Substitutions in a minibinder against anthranilate synthase component 2

The target was anthranilate synthase component 2.

Target sequence: MILIIDNYDSFTYNLVQYVGNLGYIPIIYRNDQISIQDIEKLQPDKIIISPGPGSPLDAGISVEIIKFFGPKIPILGVCLGHQSIGYAYGCNIVKSNNLMHGKVSKIYHNQKGIFRNLISPIIATRYHSLVIQRESIVDDLEITAWTSDNIIMACNHRKYPKVYGVQFHPESILTQFGQIIIQNFLELDLTW

Starting binder sequence: DRALRQLFNAIIEINRMYIAAGDDPGVADLFADLIDLTEDIRGQPQIPESSKRKMQLAIDFLKEKLAAFQNGEESAESVQRQVIDFLERLLQ

A model of the two together, with the target as the first chain:
């Protein structure tokens, strides 16, 4: 069972649909409608933290979930969820200099983990005003995807290697390998 | 070759989505981005020479169709459908 924390995002349904289509059971709660104790009782196999408006300070329980469950169970943070991972572990979240209006961007990646079996670079839709500040990256977070001008597009926690963030939108229909990236996350515990 | 199939299928699918959306003003920027993407992948040493040749054909065709669109000789949908057909044939 896959817990999806909805940060009041217009596209959470696409995440739910992809998880369901891959044969997993999605359970959805908004970021202000579930507690740490509720999640402990629920015992999800994995947690996905959705996109949403604002900064990690506006993401309800999302940062607390990352801190409490990141050592214990796989977490994928998407856009705001990715920024919440950066924030939770000590990075600064800042405004991006480049406003993207639904155009595609080249995203380079390390071809490991959630990016396994994919070409690099890939094309993805970016729709964000905030990014993890590159100069603030902490030793415990590995940069796993980036743009040609070095905007961080994905990260993975070195100590909690099942914690991943992506700045782009794998749930968007314009992100061609998005379902594969989600599938690679959902299958992480099945690879030896 | 996996890289060739992934690249061409991604180009085919995004053109289909732009046609369905009717995003005609974005086609010139899209084609420029697709040319740049294909050049980048083509330049990688692990790409087989037969795949590099097909990628170069795709680059040349994308440039030709971008010019035809920018010159007003062909519509957005026409150039996008031709790119889809061309890449599908190269994958066969």
């Amino acid at each position: 069972m896959i817990l999806i924390i909805d940060n009041y995002d217009s596209f959470t349904y696409n995440l739910v649909q992809y998880v369901g289509n891959l044969g997993y059971i999605p359970i959805i709660y908004r970021n202000d409608q579930i507690s740490i104790q509720d999640i402990e009782k629920l015992q999800p196999d994995k947690i996905i933290i959705s996109p949403g408006p604002g900064s990690p300070l506006d993401a309800g329980i999302s940062v607390e979930i990352i801190k409490f469950f990141g050592p214990k169970i796989p977490i994928l943070g998407v856009c705001l969820g990715h920024q919440s991972i950066g924030y939770a572990y000590g990075c600064n979240i800042v405004k991006s200099n480049n406003l993207m209006h639904g155009k595609v961007s080249k995203i380079y990646h390390n071809q490991k983990g959630i990016f396994r079996n994919l070409i690099s670079p890939i094309i993805a839709t970016r729709y964000h005003s905030l990014v993890i500040q590159r100069e603030s990256i902490v030793d415990d977070l590995e940069i796993t995807a980036w743009t040609s001008d070095n905007i961080i597009m994905a990260c993975n926690h070195r100590k909690y290697p099942k914690v991943y963030g992506v700045q782009f939108h794998p749930e968007s229909i314009l992100t061609q390998f998005g379902q594969i990236i989600i599938q690679n996350f959902l299958e992480l515990d099945l690879t030896w | 070759d996996r890289a060739l199939r992934q690249l061409f299928n991604a180009i085919i699918e995004i053109n289909r989505m732009y046609i369905a959306a009717g995003d005609d003003p974005g086609v010139a920027d899209l084609f420029a981005d697709l040319i740049d993407l294909t050049e980048d992948i083509r330049g990688q040493p692990q790409i087989p020479e037969s795949s590099k040749r097909k990628m170069q054909l795709a680059i040349d065709f994308l440039k030709e169709k971008l010019a035809a669109f920018q010159n007003g000789e062909e519509s957005a949908e026409s150039v996008q459908r031709q790119v889809i057909d061309f890449l599908e044939r190269l994958l066969q």

Nothing here rests on a binding measurement; every structure and every outcome was predicted.

The first variant, Gln44→Ile, ranked far worse than the starting design, which remained the incumbent. Gln44, in a binder loop, had formed a hydrogen bond with the backbone of target Ser120. An isoleucine side chain has no polar group to make that bond, and its loss may be why the variant could not be placed reliably on the target.

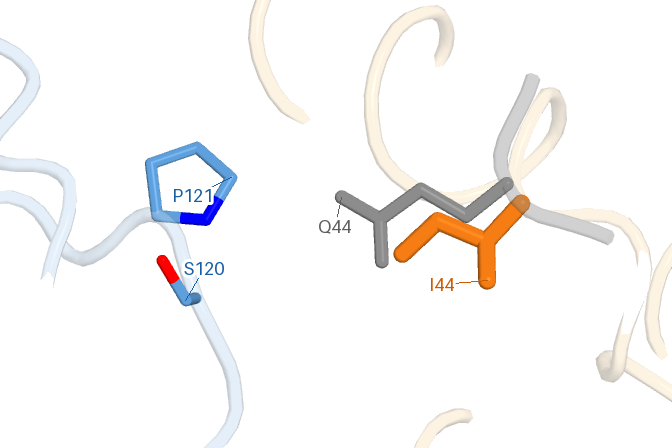
Gln44→Ile is shown with target Ser120 and Pro121, with the old side chain in gray, the new one in orange and target residues in blue. The close-ups each come from a single predicted structure, whose polar contacts are dashed; the discussion ignores those that don't recur across predictions.

With Ala10→His, in the binder's first helix, computed binding went down sharply. The alanine methyl group had rested against target Gln176 and Phe177, whereas the histidine variant yielded no trustworthy model of the complex. A polar ring was probably too bulky for a spot where the helix ran so close to the target.

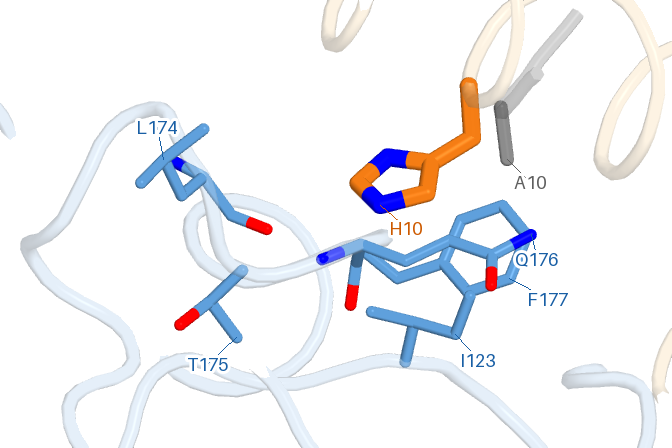
Ala10→His is shown among target Ile123, Leu174, Thr175, Gln176 and Phe177.

The predicted effect of Gln6→Ile, also in the first helix, was strongly negative. Binder Gln6 had hydrogen-bonded to the backbone of target Asn117 and Ile119 while lying against Leu118, Ile119 and Phe177. How the variant would sit was uncertain. Isoleucine might suit those nonpolar neighbours, but its side chain cannot pair with backbone groups, which suggested that the hydrogen bonds were an important part of the glutamine's role.

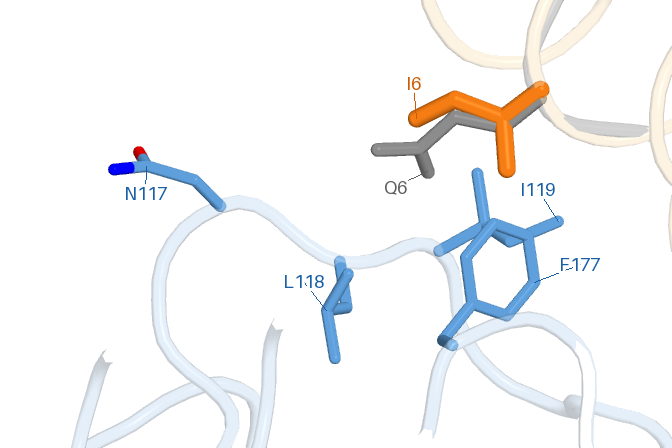
Gln6→Ile, laid onto the earlier design's pose, is shown with target Asn117, Leu118, Ile119 and Phe177.

Ala10→Leu ranked worse than the incumbent. The alanine's fit against target Gln176 and Phe177 gave way to a complex too uncertain to interpret. Leucine cost less than histidine had, perhaps because a nonpolar side chain is a better neighbour for the target's phenylalanine, but its extra volume still appeared to be a liability.

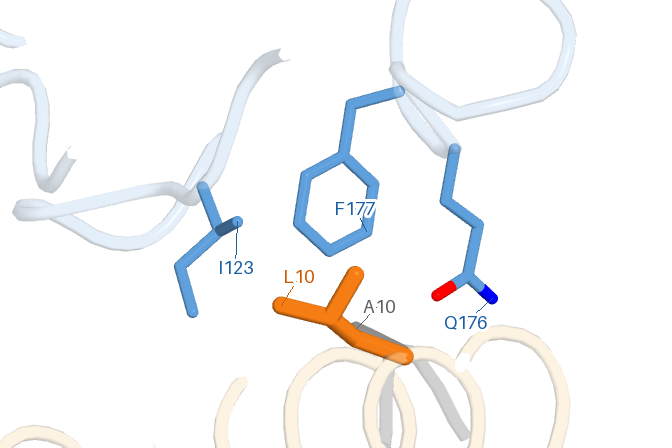
Ala10→Leu appears beside target Ile123, Gln176 and Phe177.

The Ala10→Lys variant was expected to be a much weaker binder. No dependable arrangement emerged to show what replaced the alanine's contact with target Gln176 and Phe177. Lysine is both long and charged, so crowding could have been compounded by the cost of shielding a charge from water.

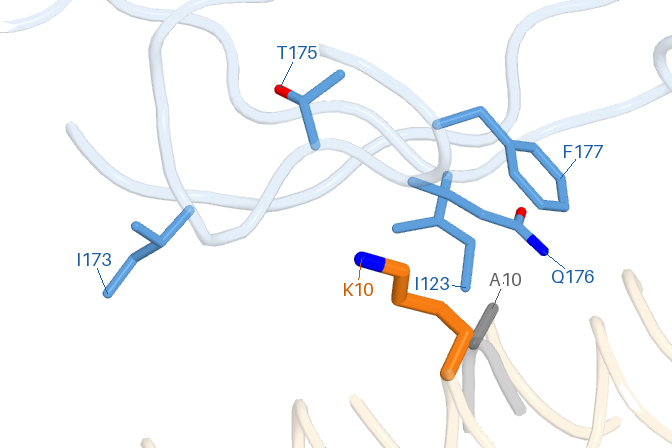
Ala10→Lys is drawn with target Ile123, Ile173, Thr175, Gln176 and Phe177.

On the substitution Leu7→Val, in the first helix, the modelled interface deteriorated severely, leaving the starting design as the incumbent. Binder Leu7 had only grazed target Ile119, yet the variant's position on the target became uncertain. So slight a contact did not explain the loss, although valine's lower preference for helices may have contributed.

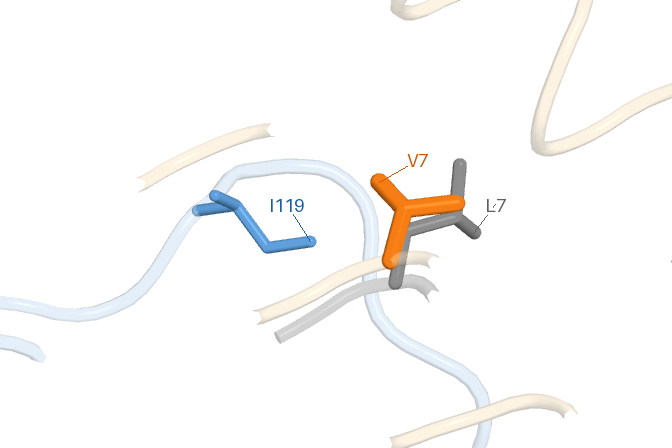
Leu7→Val is shown next to target Ile119.

Ile14→Val, further along the same helix, ranked far better and became the incumbent. The isoleucine had been in marginal contact with target Val104, Ile123, Leu174 and Gln176; valine stayed just within reach of Val104, Ile123 and Leu174. A slightly shorter side chain may have let the helix settle more comfortably, but the contacts alone did not account for so large a gain.

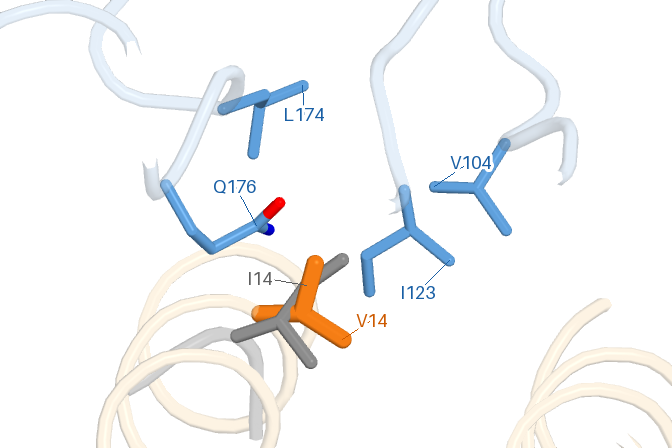
Ile14→Val is shown among target Val104, Ile123, Leu174 and Gln176.

Computed binding fell steeply when Arg2→Gln was added to the Val14 incumbent, so arginine was retained. Near the start of the first helix, Arg2 had lain against target Asn117 and hydrogen-bonded to it. Glutamine bonded to that residue's backbone instead and lacked the packing, while binder Ile41 lost its contact with target Ile119. The arginine's reach may therefore have helped to position more of the binder than its own end of the helix.

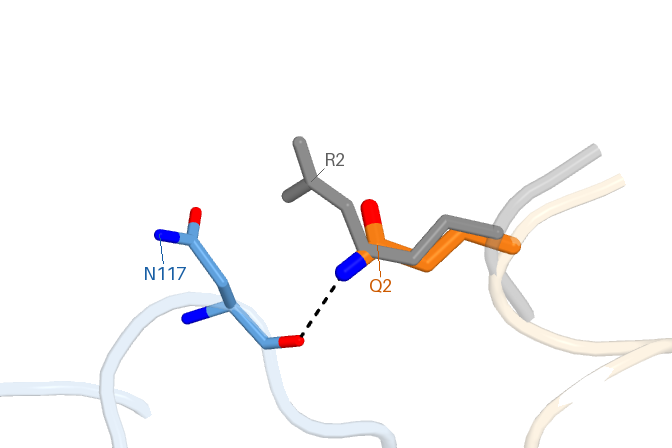
Arg2→Gln appears with target Asn117.

Leu37→Pro, in the binder's second helix, had a large negative predicted effect. Leucine had nestled against target Lys106, Pro121 and Ile123, and with proline the binding mode could not be established. Proline lacks the backbone amide hydrogen that a helix relies on, so it probably distorted the helix as well as removing nonpolar contact.

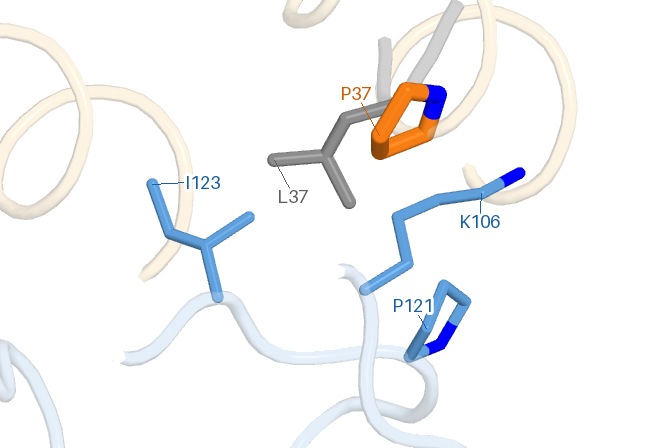
Leu37→Pro, superposed on the earlier design's pose, is shown with target Lys106, Pro121 and Ile123.

The variant carrying Asp36→Asn ranked far worse than the incumbent. From the second helix, Asp36 had formed a salt bridge with target Lys106; the asparagine variant had no well-defined placement. Because asparagine is nearly the same size and shape but neutral, the result pointed to the negative charge as the useful feature.

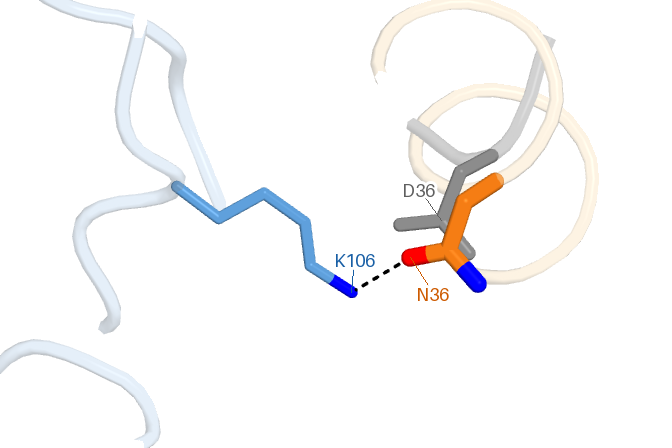
Asp36→Asn is drawn beside target Lys106.

With Ala10→Phe, the modelled interface deteriorated greatly. In the Val14 incumbent the alanine touched target Phe177, and the variant's structure was too doubtful to support any pairing of the aromatic rings. Polar, aliphatic, charged and aromatic replacements had now all lost to alanine, making lack of room the simplest common explanation.

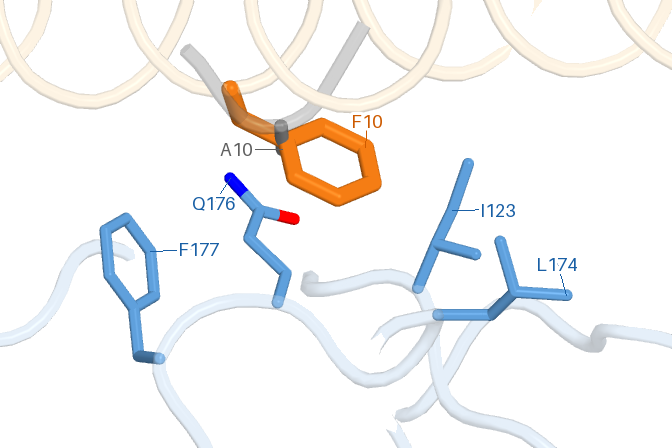
Ala10→Phe is shown with target Ile123, Leu174, Gln176 and Phe177.

Leu37→Met was expected to give a much weaker binder and was not kept. Where leucine had met target Lys106, Pro121 and Ile123, methionine held on to Ile123 alone. Target Pro121 also lost its contact with binder Asp40 and gained one with binder Ile41. Being nonpolar was apparently not enough here, and the slim, flexible methionine seemed to cover the patch poorly.

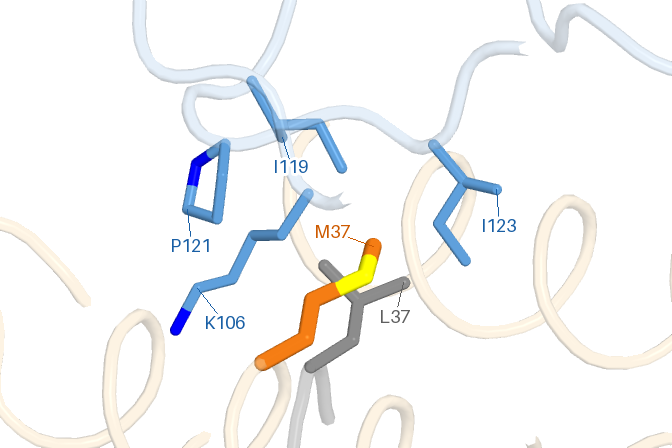
Leu37→Met appears among target Lys106, Ile119, Pro121 and Ile123.

Glu73→Asp left computed binding essentially unchanged, and the incumbent kept its glutamate. Neither residue at this binder loop position made lasting contact with the target, so a neutral result was consistent with a charge-preserving change away from the interface.

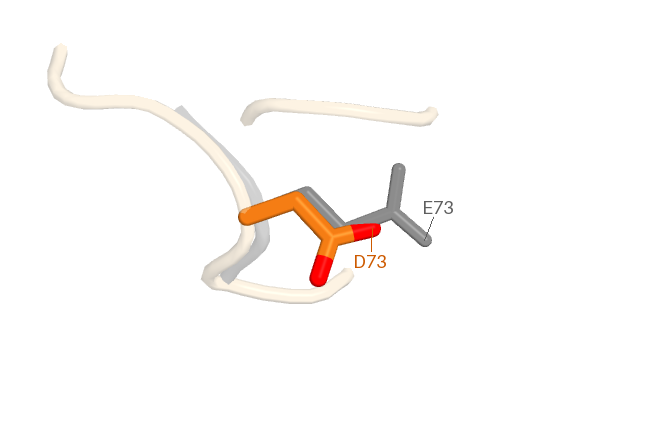
Glu73→Asp is shown with no target residue near enough to be drawn.

With Leu37→Trp the modelled interface improved, and this variant, which also carried Val14, became the incumbent. Tryptophan preserved the leucine's contacts with target Lys106 and Ile123, extended to Ile119, Ile122 and Phe177, and formed a hydrogen bond with the backbone of Pro121. A helical turn away, binder Asp33 gained packing against target Val104 and a hydrogen bond to its backbone. The broad, rigid indole probably suited this site because it could cover a largely nonpolar surface while offering its ring NH to the target's backbone.

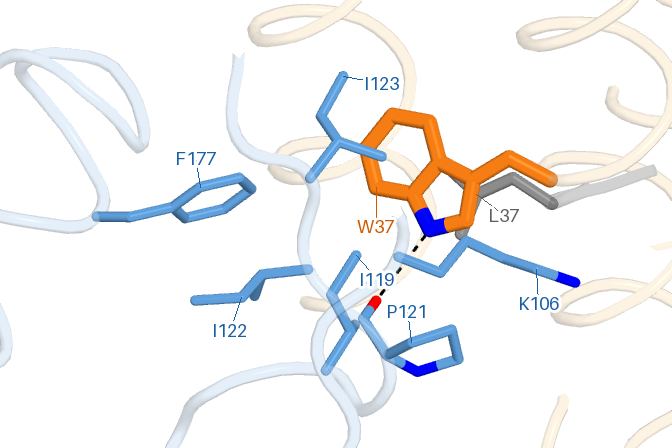
Leu37→Trp is shown with target Lys106, Ile119, Pro121, Ile122, Ile123 and Phe177.

Trp37→Tyr ranked about level with the new incumbent, and tryptophan stayed. Tyrosine also hydrogen-bonded to the backbone of target Pro121 and lay against Lys106, Pro121, Ile122 and Ile123, though it did not reach Ile119 or Phe177. The tie suggested that an aromatic ring bearing a hydrogen-bond donor mattered more than those further contacts.

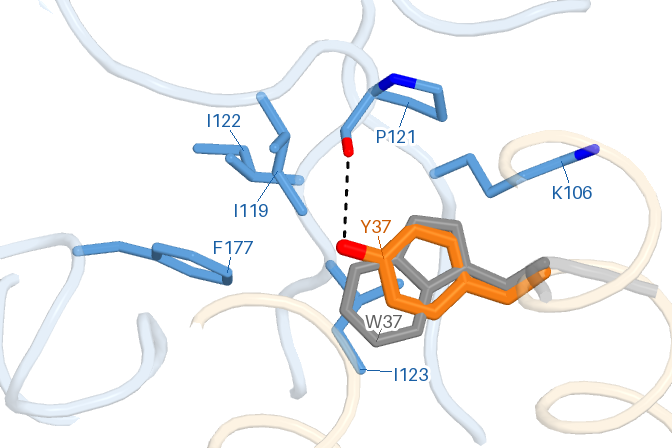
Trp37→Tyr is drawn against target Lys106, Ile119, Pro121, Ile122, Ile123 and Phe177.

Computed binding went up with Asp40→Glu, in the second helix, and the substitution was adopted. Aspartate had made a salt bridge with target Lys106, a hydrogen bond to Tyr108 and contact with Pro121. Glutamate maintained all of these and also leaned against Tyr108. Its extra methylene presumably allowed closer packing without giving up the charge pairing.

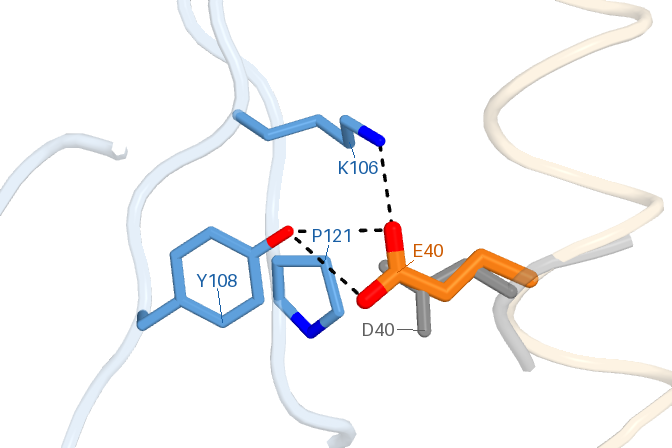
Asp40→Glu appears with target Lys106, Tyr108 and Pro121.

The best design overall was Ile14→Val/Leu37→Trp/Asp40→Glu. It ranked far better than the starting design, and its interface was predicted with confidence.

Final binder sequence: DRALRQLFNAIIEVNRMYIAAGDDPGVADLFADLIDWTEEIRGQPQIPESSKRKMQLAIDFLKEKLAAFQNGEESAESVQRQVIDFLERLLQ

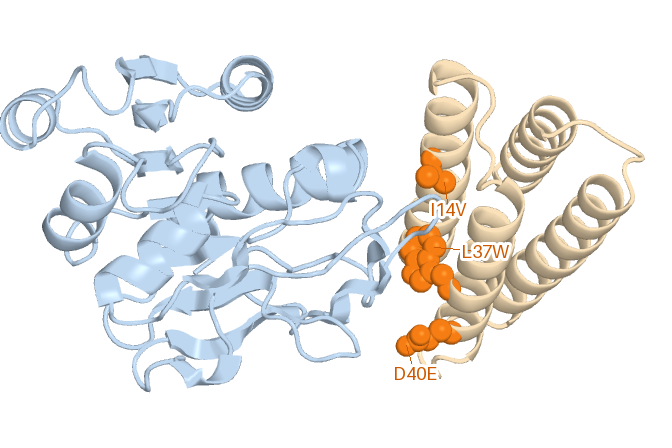
The whole final complex is shown with the target in pale blue, the binder in pale orange and the side chains changed from the start as orange spheres.

Taken together, the predictions favored a binder whose second helix met the target's strands with an aromatic side chain flanked by acids. Binder position 37 did best with tryptophan or tyrosine, covering the surface around target Ile122 and Ile123 and bonding to the backbone of Pro121. Beside it, Asp36 and Glu40 paired with target Lys106, and position 40 preferred the longer acid, which also lay against target Tyr108.

On the first helix, the predictions favored small nonpolar residues near target Phe177 and Leu174, namely alanine at binder position 10 and valine at 14. They also favored keeping the binder's long hydrogen-bonding side chains along the target loop from Asn117 to Ser120: Arg2, Gln6 and, from a loop, Gln44. In the final model, binder Glu13 bonded to target Thr175, and binder Leu30 and Asp33 to the backbone of target Gly102 and Val104 respectively, but these positions were never varied. The changes to avoid, as predicted, were added bulk at binder position 10, isoleucine in place of Gln6 or Gln44, loss of the charged side chain at 2 or 36, methionine or proline at 37 and, for reasons the contacts left unclear, valine at 7.